Engineer: The target is a LytTR family transcriptional regulator from Emticicia, possibly just one domain: METKIRKPHRTHTKLLFKASENIVRLEANINYTTFILNGGKQKVMSYTLKMYDTILPHSFIRVNRSCIVNVNFIANLNFDHKTVVLKDGTEILISRRRLEAVRQNTLAVA

The starting binder is an antibody Fv: VH: QVQLQQSGTELMRPGASVKISCKAFGYTFTKYIINWMKQRPGQGLDWIGYIDPLFGRTTNNRKFKGKATLTVDRSSSTAYMELSSLTSEDSAVYYCARALPGPSAFDYWGQGTLVTVSA VL: DIVLTQSPTYLAVSLGQRATISCRASESVEKMDIEFLHWYQQKPGQPPKLLIYRGSELESGIPARFSGSGSRTDFTLTINPVETDDVATYYCQQTLGKVQTFGSGTKLEIK

Predicted structure:
């Protein structure tokens, strides 16, 4: 039997649906997901990156097994070198198997 | 303030095509998905599909496969739905609506566009 | 497709009393503790208006006499107290499935 205290609000719901433009990227941390926010703040959530992949807003793309990026924070995208460079200077490798999906999900971003 | 303004009533003949517009005001057009719905008189709502204005991608309800084509013009912040090969079954009010980020509710709707198809 | 069954189809309630509208989904509309079930009000000649989103969140500008509850497959919209302005058709919607769907509607009337 389990008694749960009702939460006054859900942190990831607020981030995902009301403040998603402040999310730079999501990173896997074992069985947790770290939300990296604009300005460098971080929030750790108890759901896996795979689970977030199913409900994220349309501007988020999975680039490798450990990282999902917000396309609005991409500074440079180089498919020849399989790299995404974010506006904060972070460089992320695009996994070989995800290259086509990343290309398709960034076609309209001029 | 956020507003979706749709084009006016369309009186059409069977076999024709019609293109309905949905112009967005008061927000960044590419941040939100535009959904389209069909409502026949006295009936409920059918989801036709959505278009992602940022990527230009569409997802359509299979019920409307080949019937509805969704497009956007980012420069005018306008979404379009074209209905082809019109029949009397296409007579309805059509709505556009903005979705909150993610698989979310529709917080702002256009006023609706009546399409009437008569012989 | 996820079928949403609303009950009752028609509901007559006296002014000042409580109206309760049910929406049952053919499969769970919950993922990651988020209910992808929403409620709309529609008056004749008008577009639907968002009342409640994610099962229980009250939309900005909607009176507190509207509330939503439930989880997974069973959801309730409550209007308490009912006022004359509430005469409308109410729809539930799910946005979790590949095909988004609406309930068939509940028409609220004043006795």
């Amino acid at each position: 039997m389990e008694t749960k205290i009702r939460k006054p609000h859900r942190t990831h719901t607020k981030l995902l649906f009301k403040a998603s433009e402040n999310i730079v990227r999501l990173e896997a941390n074992i069985n947790y997901t770290t939300f990296i926010l604009n300005g460098g703040k971080q929030k750790v959530m108890s759901y896996t990156l795979k689970m977030y992949d199913t409900i994220l807003p349309h501007s988020f793309i999975r680039v490798n097994r450990s990282c999902i990026v917000n396309v609005n924070f991409i500074a440079n995208l180089n498919f020849d070198h399989k790299t995404v460079v974010l506006k904060d200077g972070t460089e992320i490798l695009i996994s070989r198997r995800r290259l086509e999906a990343v290309r398709q999900n960034t076609l309209a971003v001029a | 303030q956020v507003q979706l303004q749709q084009s006016g009533t369309e009186l059409m003949r069977p076999g024709a095509s019609v293109k309905i517009s949905c112009k967005a005001f008061g927000y960044t057009f590419t941040k939100y998905i535009i959904n389209w719905m069909k409502q026949r008189p006295g009936q409920g709502l059918d989801w036709i599909g959505y278009i992602d204005p940022l990527f230009g991608r569409t997802t359509n309800n299979r019920k409307f496969k080949g019937k509805a084509t969704l497009t956007v013009d980012r420069s005018s912040s306008t979404a379009y739905m074209e209905l082809s090969s019109l029949t009397s079954e296409d007579s309805a009010v059509y709505y556009c609506a903005r979705a909150l980020p993610g698989p979310s509710a529709f917080d702002y709707w256009g006023q609706g566009t009546l399409v009437t198809v008569s012989a | 497709d996820i079928v949403l069954t609303q009950s009752p189809t028609y509901l007559a309630v006296s002014l000042g009393q409580r109206a309760t509208i049910s929406c049952r989904a053919s499969e769970s509309v919950e993922k990651m503790d988020i209910e992808f079930l929403h409620w709309y009000q529609q008056k004749p000649g008008q577009p639907p208006k968002l009342l409640i989103y994610r099962g229980s969140e009250l939309e900005s500008g909607i009176p507190a006499r509207f509330s939503g509850s439930g989880s997974r497959t069973d959801f309730t919209l409550t209007i308490n107290p009912v006022e004359t302005d509430d005469v409308a058709t109410y729809y539930c919607q799910q946005t979790l499935g590949k095909v988004q769907t609406f309930g068939s509607g509940t028409k609220l009337e004043i006795k």

Where do they meet?

Analyst: The structures and the effects of all mutations are computed predictions, not measurements. Numbering is sequential along each chain. VH sits on the target loop carrying P57, H58 and S59 and reaches N105 in a helix. VL covers a largely hydrophobic patch including target F17, Y47, M51, Y52 and I55.

Engineer: Trial 1 makes VL I34->V and VL Y53->F. I34, in CDR-L1, rests against target F17, while framework Y53 has no steady contact. What happens?

Analyst: It ranks lower, so the start remains the working design. No reliable pose emerges. Valine may cover target F17 less well, but either mutation could be responsible.

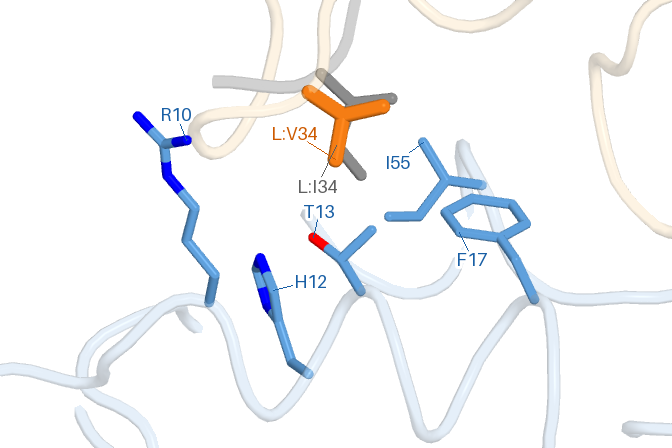
VL I34->V near target T13, F17 and I55, with the old side chain gray, the new one orange and target residues blue. Throughout, dashed lines are the polar contacts of just the one model drawn; the text counts only contacts that most of the models share.

Engineer: Trial 2 pairs VH A99->S with VL M32->I. A99, in CDR-H3, has no steady contact. M32, in CDR-L1, nestles among target H12, Y47, M51, Y52 and I55, and its backbone hydrogen-bonds to Y47.

Analyst: The modelled interface improves, and this becomes the working design. The pose shifts: VL I32 keeps those neighbours without the backbone bond, and VH P101 gains contact with target H58. The stiffer, branched isoleucine may suit the pocket, though the serine could also contribute.

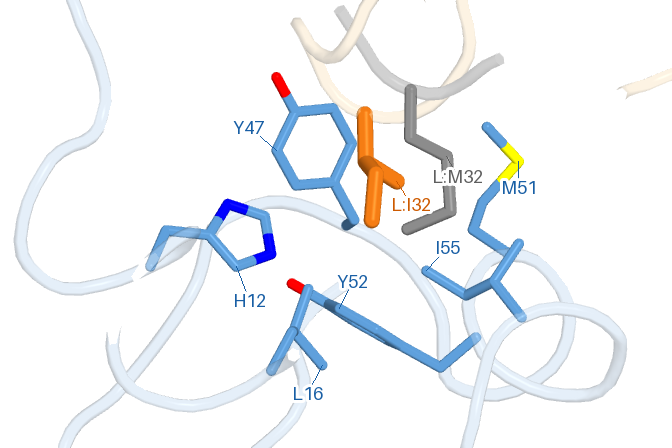
VL M32->I among target H12, Y47, M51, Y52 and I55.

Engineer: Trial 3 makes VL D33->W and VL R54->N. D33, in CDR-L1, hydrogen-bonds to target Y47, and R54, in CDR-L2, lies against target F17.

Analyst: Predicted affinity decreases sharply, and neither is kept. The binder cannot be placed with confidence. Losing a hydrogen-bond acceptor and a long side chain beside target F17 is a plausible cause.

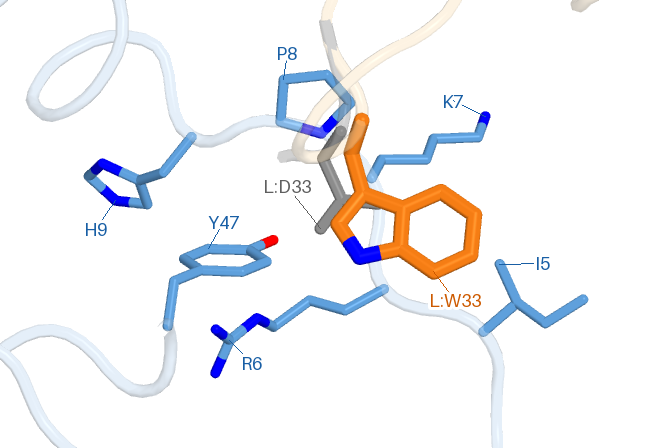
VL D33->W beside target R6, K7, H9 and Y47.

Engineer: Trial 4 combines VH I33->D, VH L54->V and VL V99->T. I33, in CDR-H1, grazes target H58. L54, in CDR-H2, touches target H58 and A108. V99, in CDR-L3, has no steady contact.

Analyst: This ranks higher, and all three carry forward. VH D33 still only grazes target H58, and the other two have no steady contact. VL I32 gains a backbone bond to target Y47, and VL D33 and I34 add packing against target Y47 and T13, while VH F55 and P101 lose some contacts. CDR-L1 may seat better, but the mutated residues' own contacts don't explain the gain.

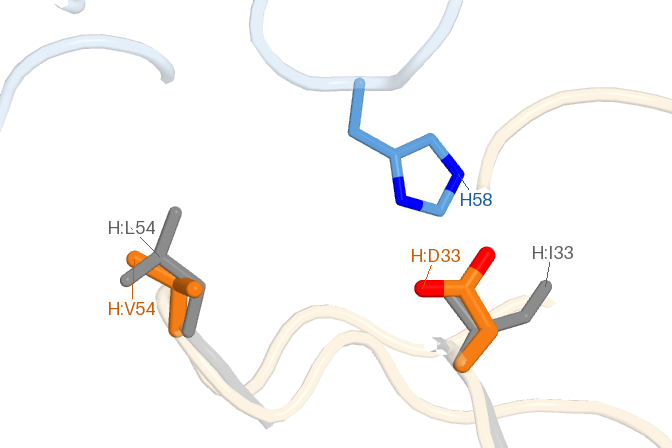
VH L54->V and VH I33->D near target H58, with the old binder laid onto the new pose.

Engineer: Trial 5 makes VH F55->N and VL D33->Y. F55, in CDR-H2, covers target S59, V71 and A108. D33 touches and hydrogen-bonds to target Y47.

Analyst: The pair is predicted to weaken binding and is dropped. VH N55 hydrogen-bonds to target N72, while VL Y33 leans on target R6 instead of Y47. These contacts probably fail to repay the lost aromatic packing and the bond to Y47.

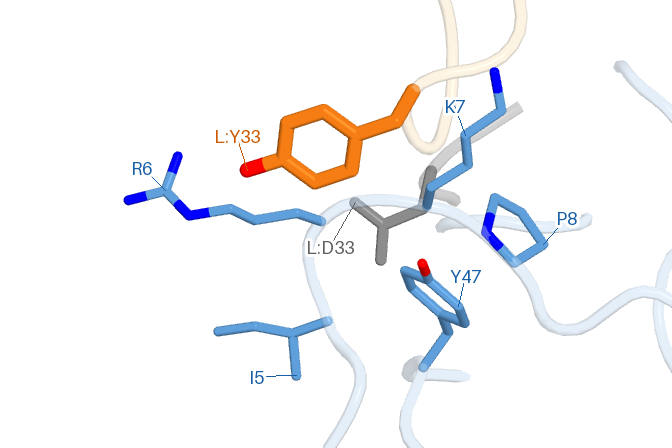
VL D33->Y with target R6, P8 and Y47.

Engineer: Trial 6 changes the same two residues, with VH F55->V and VL D33->M, and adds VL E57->Q. E57, in CDR-L2, forms a salt bridge with target R10.

Analyst: The modelled interface deteriorates, so the working design stands. VH V55 only brushes target V71 and A108, VL M33 touches target K7, and VL Q57 has no steady contact. Less hydrophobic coverage and the removal of two negative charges near a basic stretch of target could both matter.

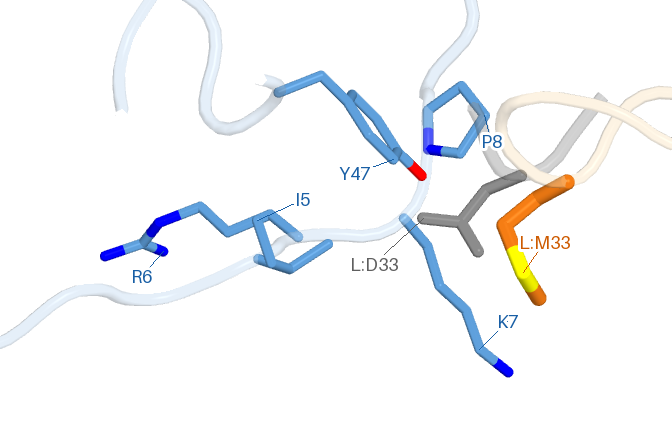
VL D33->M near target R6, K7 and Y47.

Engineer: Trial 7 makes VH P103->Y, VL I32->T and VL R54->I. P103, in CDR-H3, contacts target F17 and I55. I32 fills the pocket by target Y47, and R54 touches target F17.

Analyst: It ranks far lower and is discarded, with no dependable pose to inspect. Threonine brings polarity into a hydrophobic pocket, tyrosine adds bulk and removes proline's constraint, and isoleucine lacks arginine's reach. Any of these might hurt.

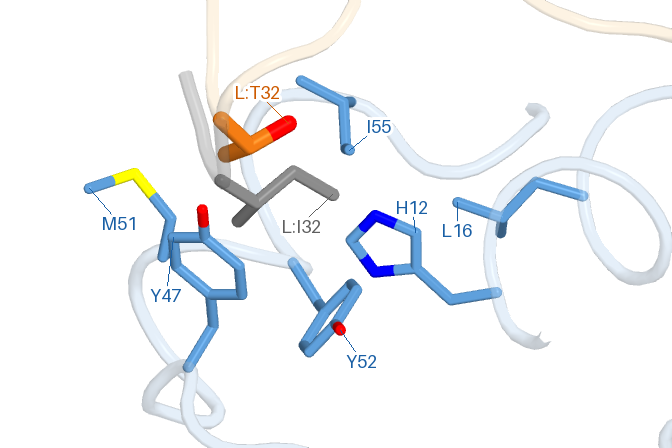
VL I32->T among target H12, Y47, M51, Y52 and I55.

Engineer: Trial 8 pairs VH R57->Y with VH G102->F. R57, in CDR-H2, lies against target H58 and hydrogen-bonds to its backbone and to N105. G102, in CDR-H3, skims target I55, L56 and P57.

Analyst: Predicted affinity is about unchanged, and the working design stays. VH Y57 packs against target H58, and VH F102 reaches target L16, F17 and I55. The arginine's hydrogen bonds disappear, as does one from VH Y50 to target H58, so the gains and losses may cancel.

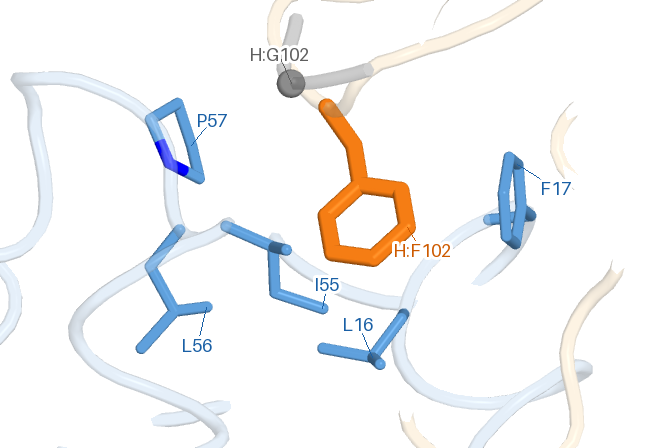
VH G102->F beside target L16, F17 and I55.

Engineer: Trial 9 makes VH D33->A and VL K31->F. D33 grazes target H58. K31, in CDR-L1, touches target M51 and hydrogen-bonds to T54.

Analyst: These are predicted to weaken binding greatly, and neither stays. The pose is too uncertain to read. Both new side chains lack charge and hydrogen-bonding groups, suggesting that at least one position benefits from polarity.

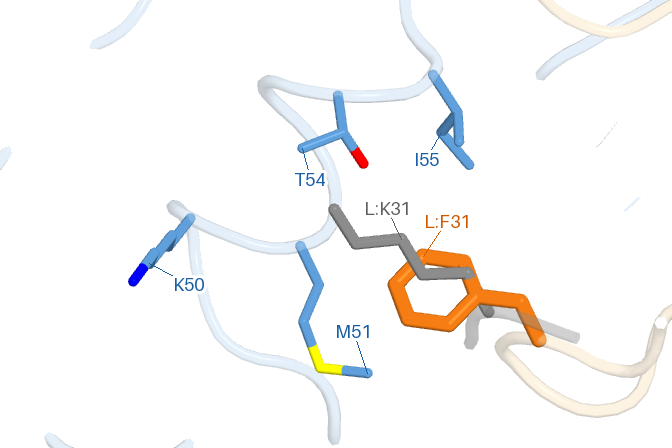
VL K31->F near target K50, M51, T54 and I55.

Engineer: Trial 10 makes VH R57->W and VH G102->L. Again, R57 bonds to target H58 and N105, and G102 skims target I55, L56 and P57.

Analyst: Predicted affinity increases substantially, making this the working design. In a shifted pose, VH W57 lies against target H58 and N105, and VH L102 contacts target L16, F17, I55 and P57. VH L100 gains target F17, and VH P101 forms a backbone-to-backbone hydrogen bond with target H58. Filling the space beside glycine probably helps, but trial 8 added bulk without benefit, so shape seems to matter. Neither mutation can be credited alone.

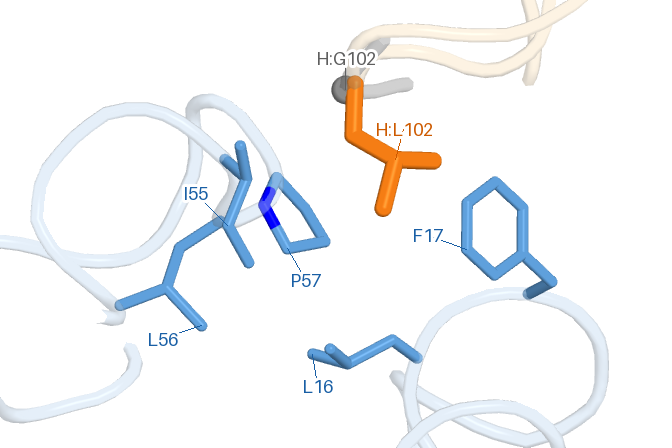
VH G102->L with target L16, F17, I55 and P57.

Engineer: Trial 11 combines VH L100->H with VL I32->M. L100, in CDR-H3, touches target F17. I32 occupies its pocket, now with a backbone bond to target H12.

Analyst: The modelled interface deteriorates markedly, and both are rejected. VL M32 keeps the pocket contacts, and VH H100 touches target F17 and bonds to its backbone. However, target H58 loses its hydrogen bonds with VH D33 and P101. The more polar histidine may unsettle CDR-H3, though methionine's part cannot be separated.

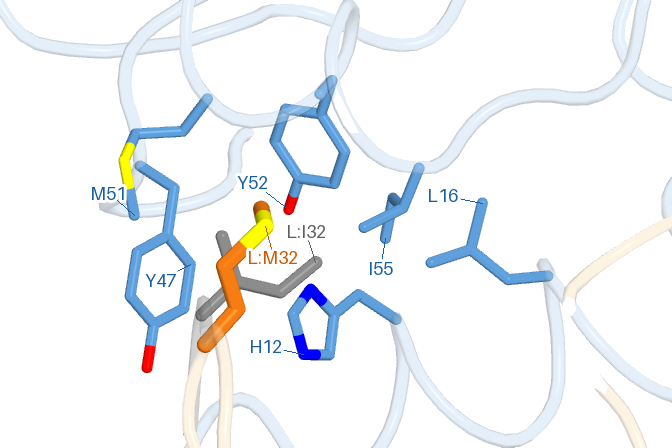
VL I32->M among target H12, Y47, M51, Y52 and I55.

Engineer: Trial 12 makes VH D52->T and VL R54->I. D52, in CDR-H2, contacts target H58, while R54 spans target T13 and F17.

Analyst: The variant ranks far below the working design and is set aside. VH T52 adds a hydrogen bond to target H58, but VL I54 reaches only F17. VL D33 loses a salt bridge with target R10, and VH L102 loses target L16. Those wider losses may outweigh the new bond.

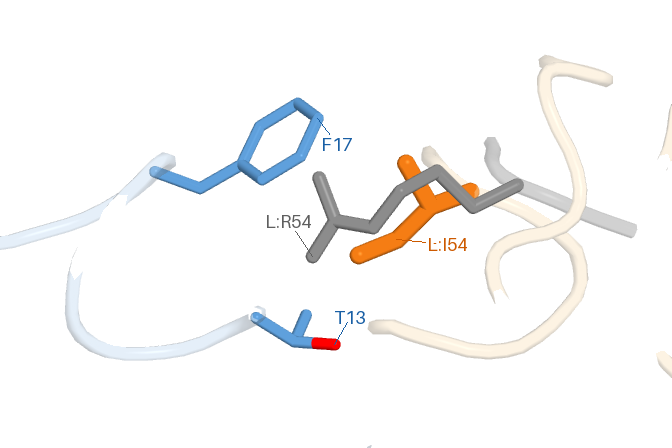
VL R54->I beside target T13 and F17.

Engineer: Trial 13 pairs VH Y50->G with VL D33->W. Y50, in CDR-H2, rests on target H58. D33 now forms salt bridges with target K7 and R10.

Analyst: Predicted affinity decreases, so neither carries forward. VH G50 has no steady contact. VL W33 touches target R6, H9 and Y47 and hydrogen-bonds to Y47, which apparently cannot make up for the salt bridges and the missing tyrosine ring.

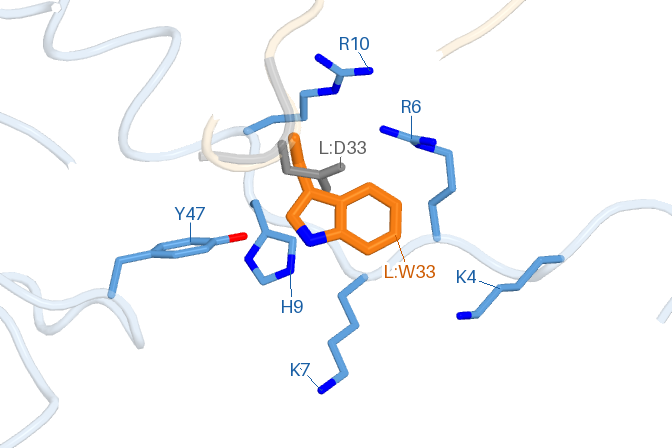
VL D33->W with target R6, K7, H9, R10 and Y47.

Engineer: Trial 14 makes VH L102->K and VH P103->I. L102 contacts target L16, F17, I55 and P57, and P103 touches target I55.

Analyst: This ranks much lower, leaving the working design in place. VH K102 trades that packing for a hydrogen bond to the backbone of target T54. VH I103 touches target F17 and I55, but VH P101 loses its backbone bond to target H58. A charge likely suits this hydrophobic patch poorly, and removing proline may loosen the loop.

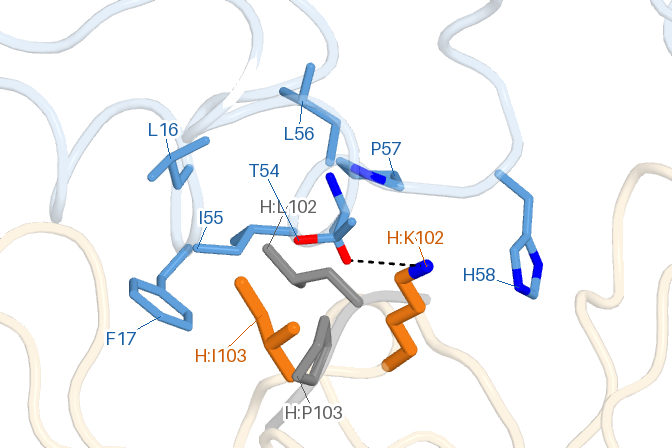
VH L102->K and VH P103->I near target L16, F17, T54, I55 and H58.

Engineer: Trial 15 makes VL I32->A and VL L96->N. I32 contacts target H12, Y47, M51, Y52 and I55. L96, in CDR-L3, brushes target I55.

Analyst: Binding is predicted to weaken, and both are dropped. VL A32 keeps the backbone bond to target H12 but packs only against Y47 and M51, while VL N96 has no steady contact. Alanine probably underfills the pocket.

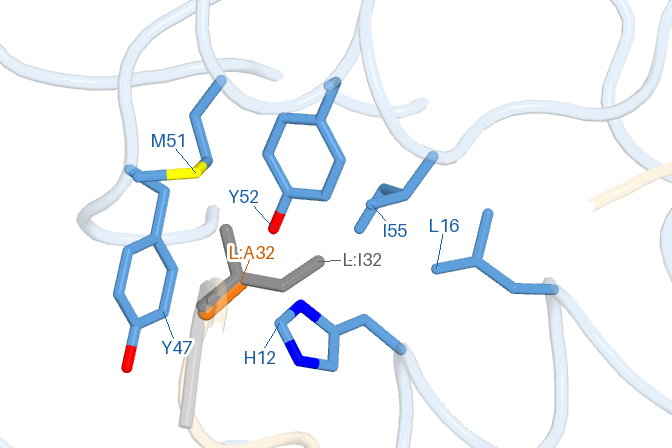
VL I32->A among target H12, Y47, M51, Y52 and I55.

Engineer: Which design is best overall?

Analyst: The one from trial 10, which ranks far higher than the start and has a confidently predicted interface: VH: QVQLQQSGTELMRPGASVKISCKAFGYTFTKYDINWMKQRPGQGLDWIGYIDPVFGWTTNNRKFKGKATLTVDRSSSTAYMELSSLTSEDSAVYYCARSLPLPSAFDYWGQGTLVTVSA VL: DIVLTQSPTYLAVSLGQRATISCRASESVEKIDIEFLHWYQQKPGQPPKLLIYRGSELESGIPARFSGSGSRTDFTLTINPVETDDVATYYCQQTLGKTQTFGSGTKLEIK

It carries VH I33->D, L54->V, R57->W, A99->S and G102->L, plus VL M32->I and V99->T.

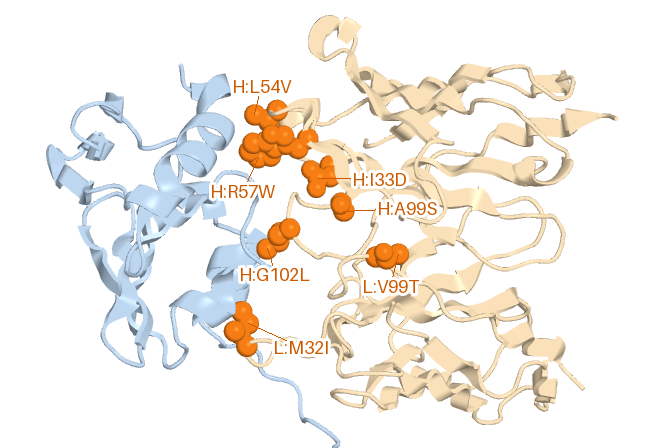
The whole final complex, with the target pale blue, the binder pale orange and side chains that differ from the start as orange spheres.

Engineer: What does this target want from a binder?

Analyst: Mutations always came in groups, so individual preferences are inferred. The predictions favor aliphatic side chains on the hydrophobic face: leucine at VH 102 against target L16, F17, I55 and P57, leucine at VH 100 beside F17, and isoleucine at VL 32 in the pocket by Y47. Around target H58 they favor aromatic VH Y50, F55 and W57, acidic VH D33 and D52, and a CDR-H3 that keeps P103 and the backbone bond from P101. On VL they favor acidic D33 near target K7 and R10, K31 bonding to target T54, and the long R54 across target T13 and F17.

They disfavor combinations that put charge or polarity on the hydrophobic face, shrink its packing residues or the aromatics around target H58, or replace those charged VL residues with uncharged ones, even when a new hydrogen bond appears.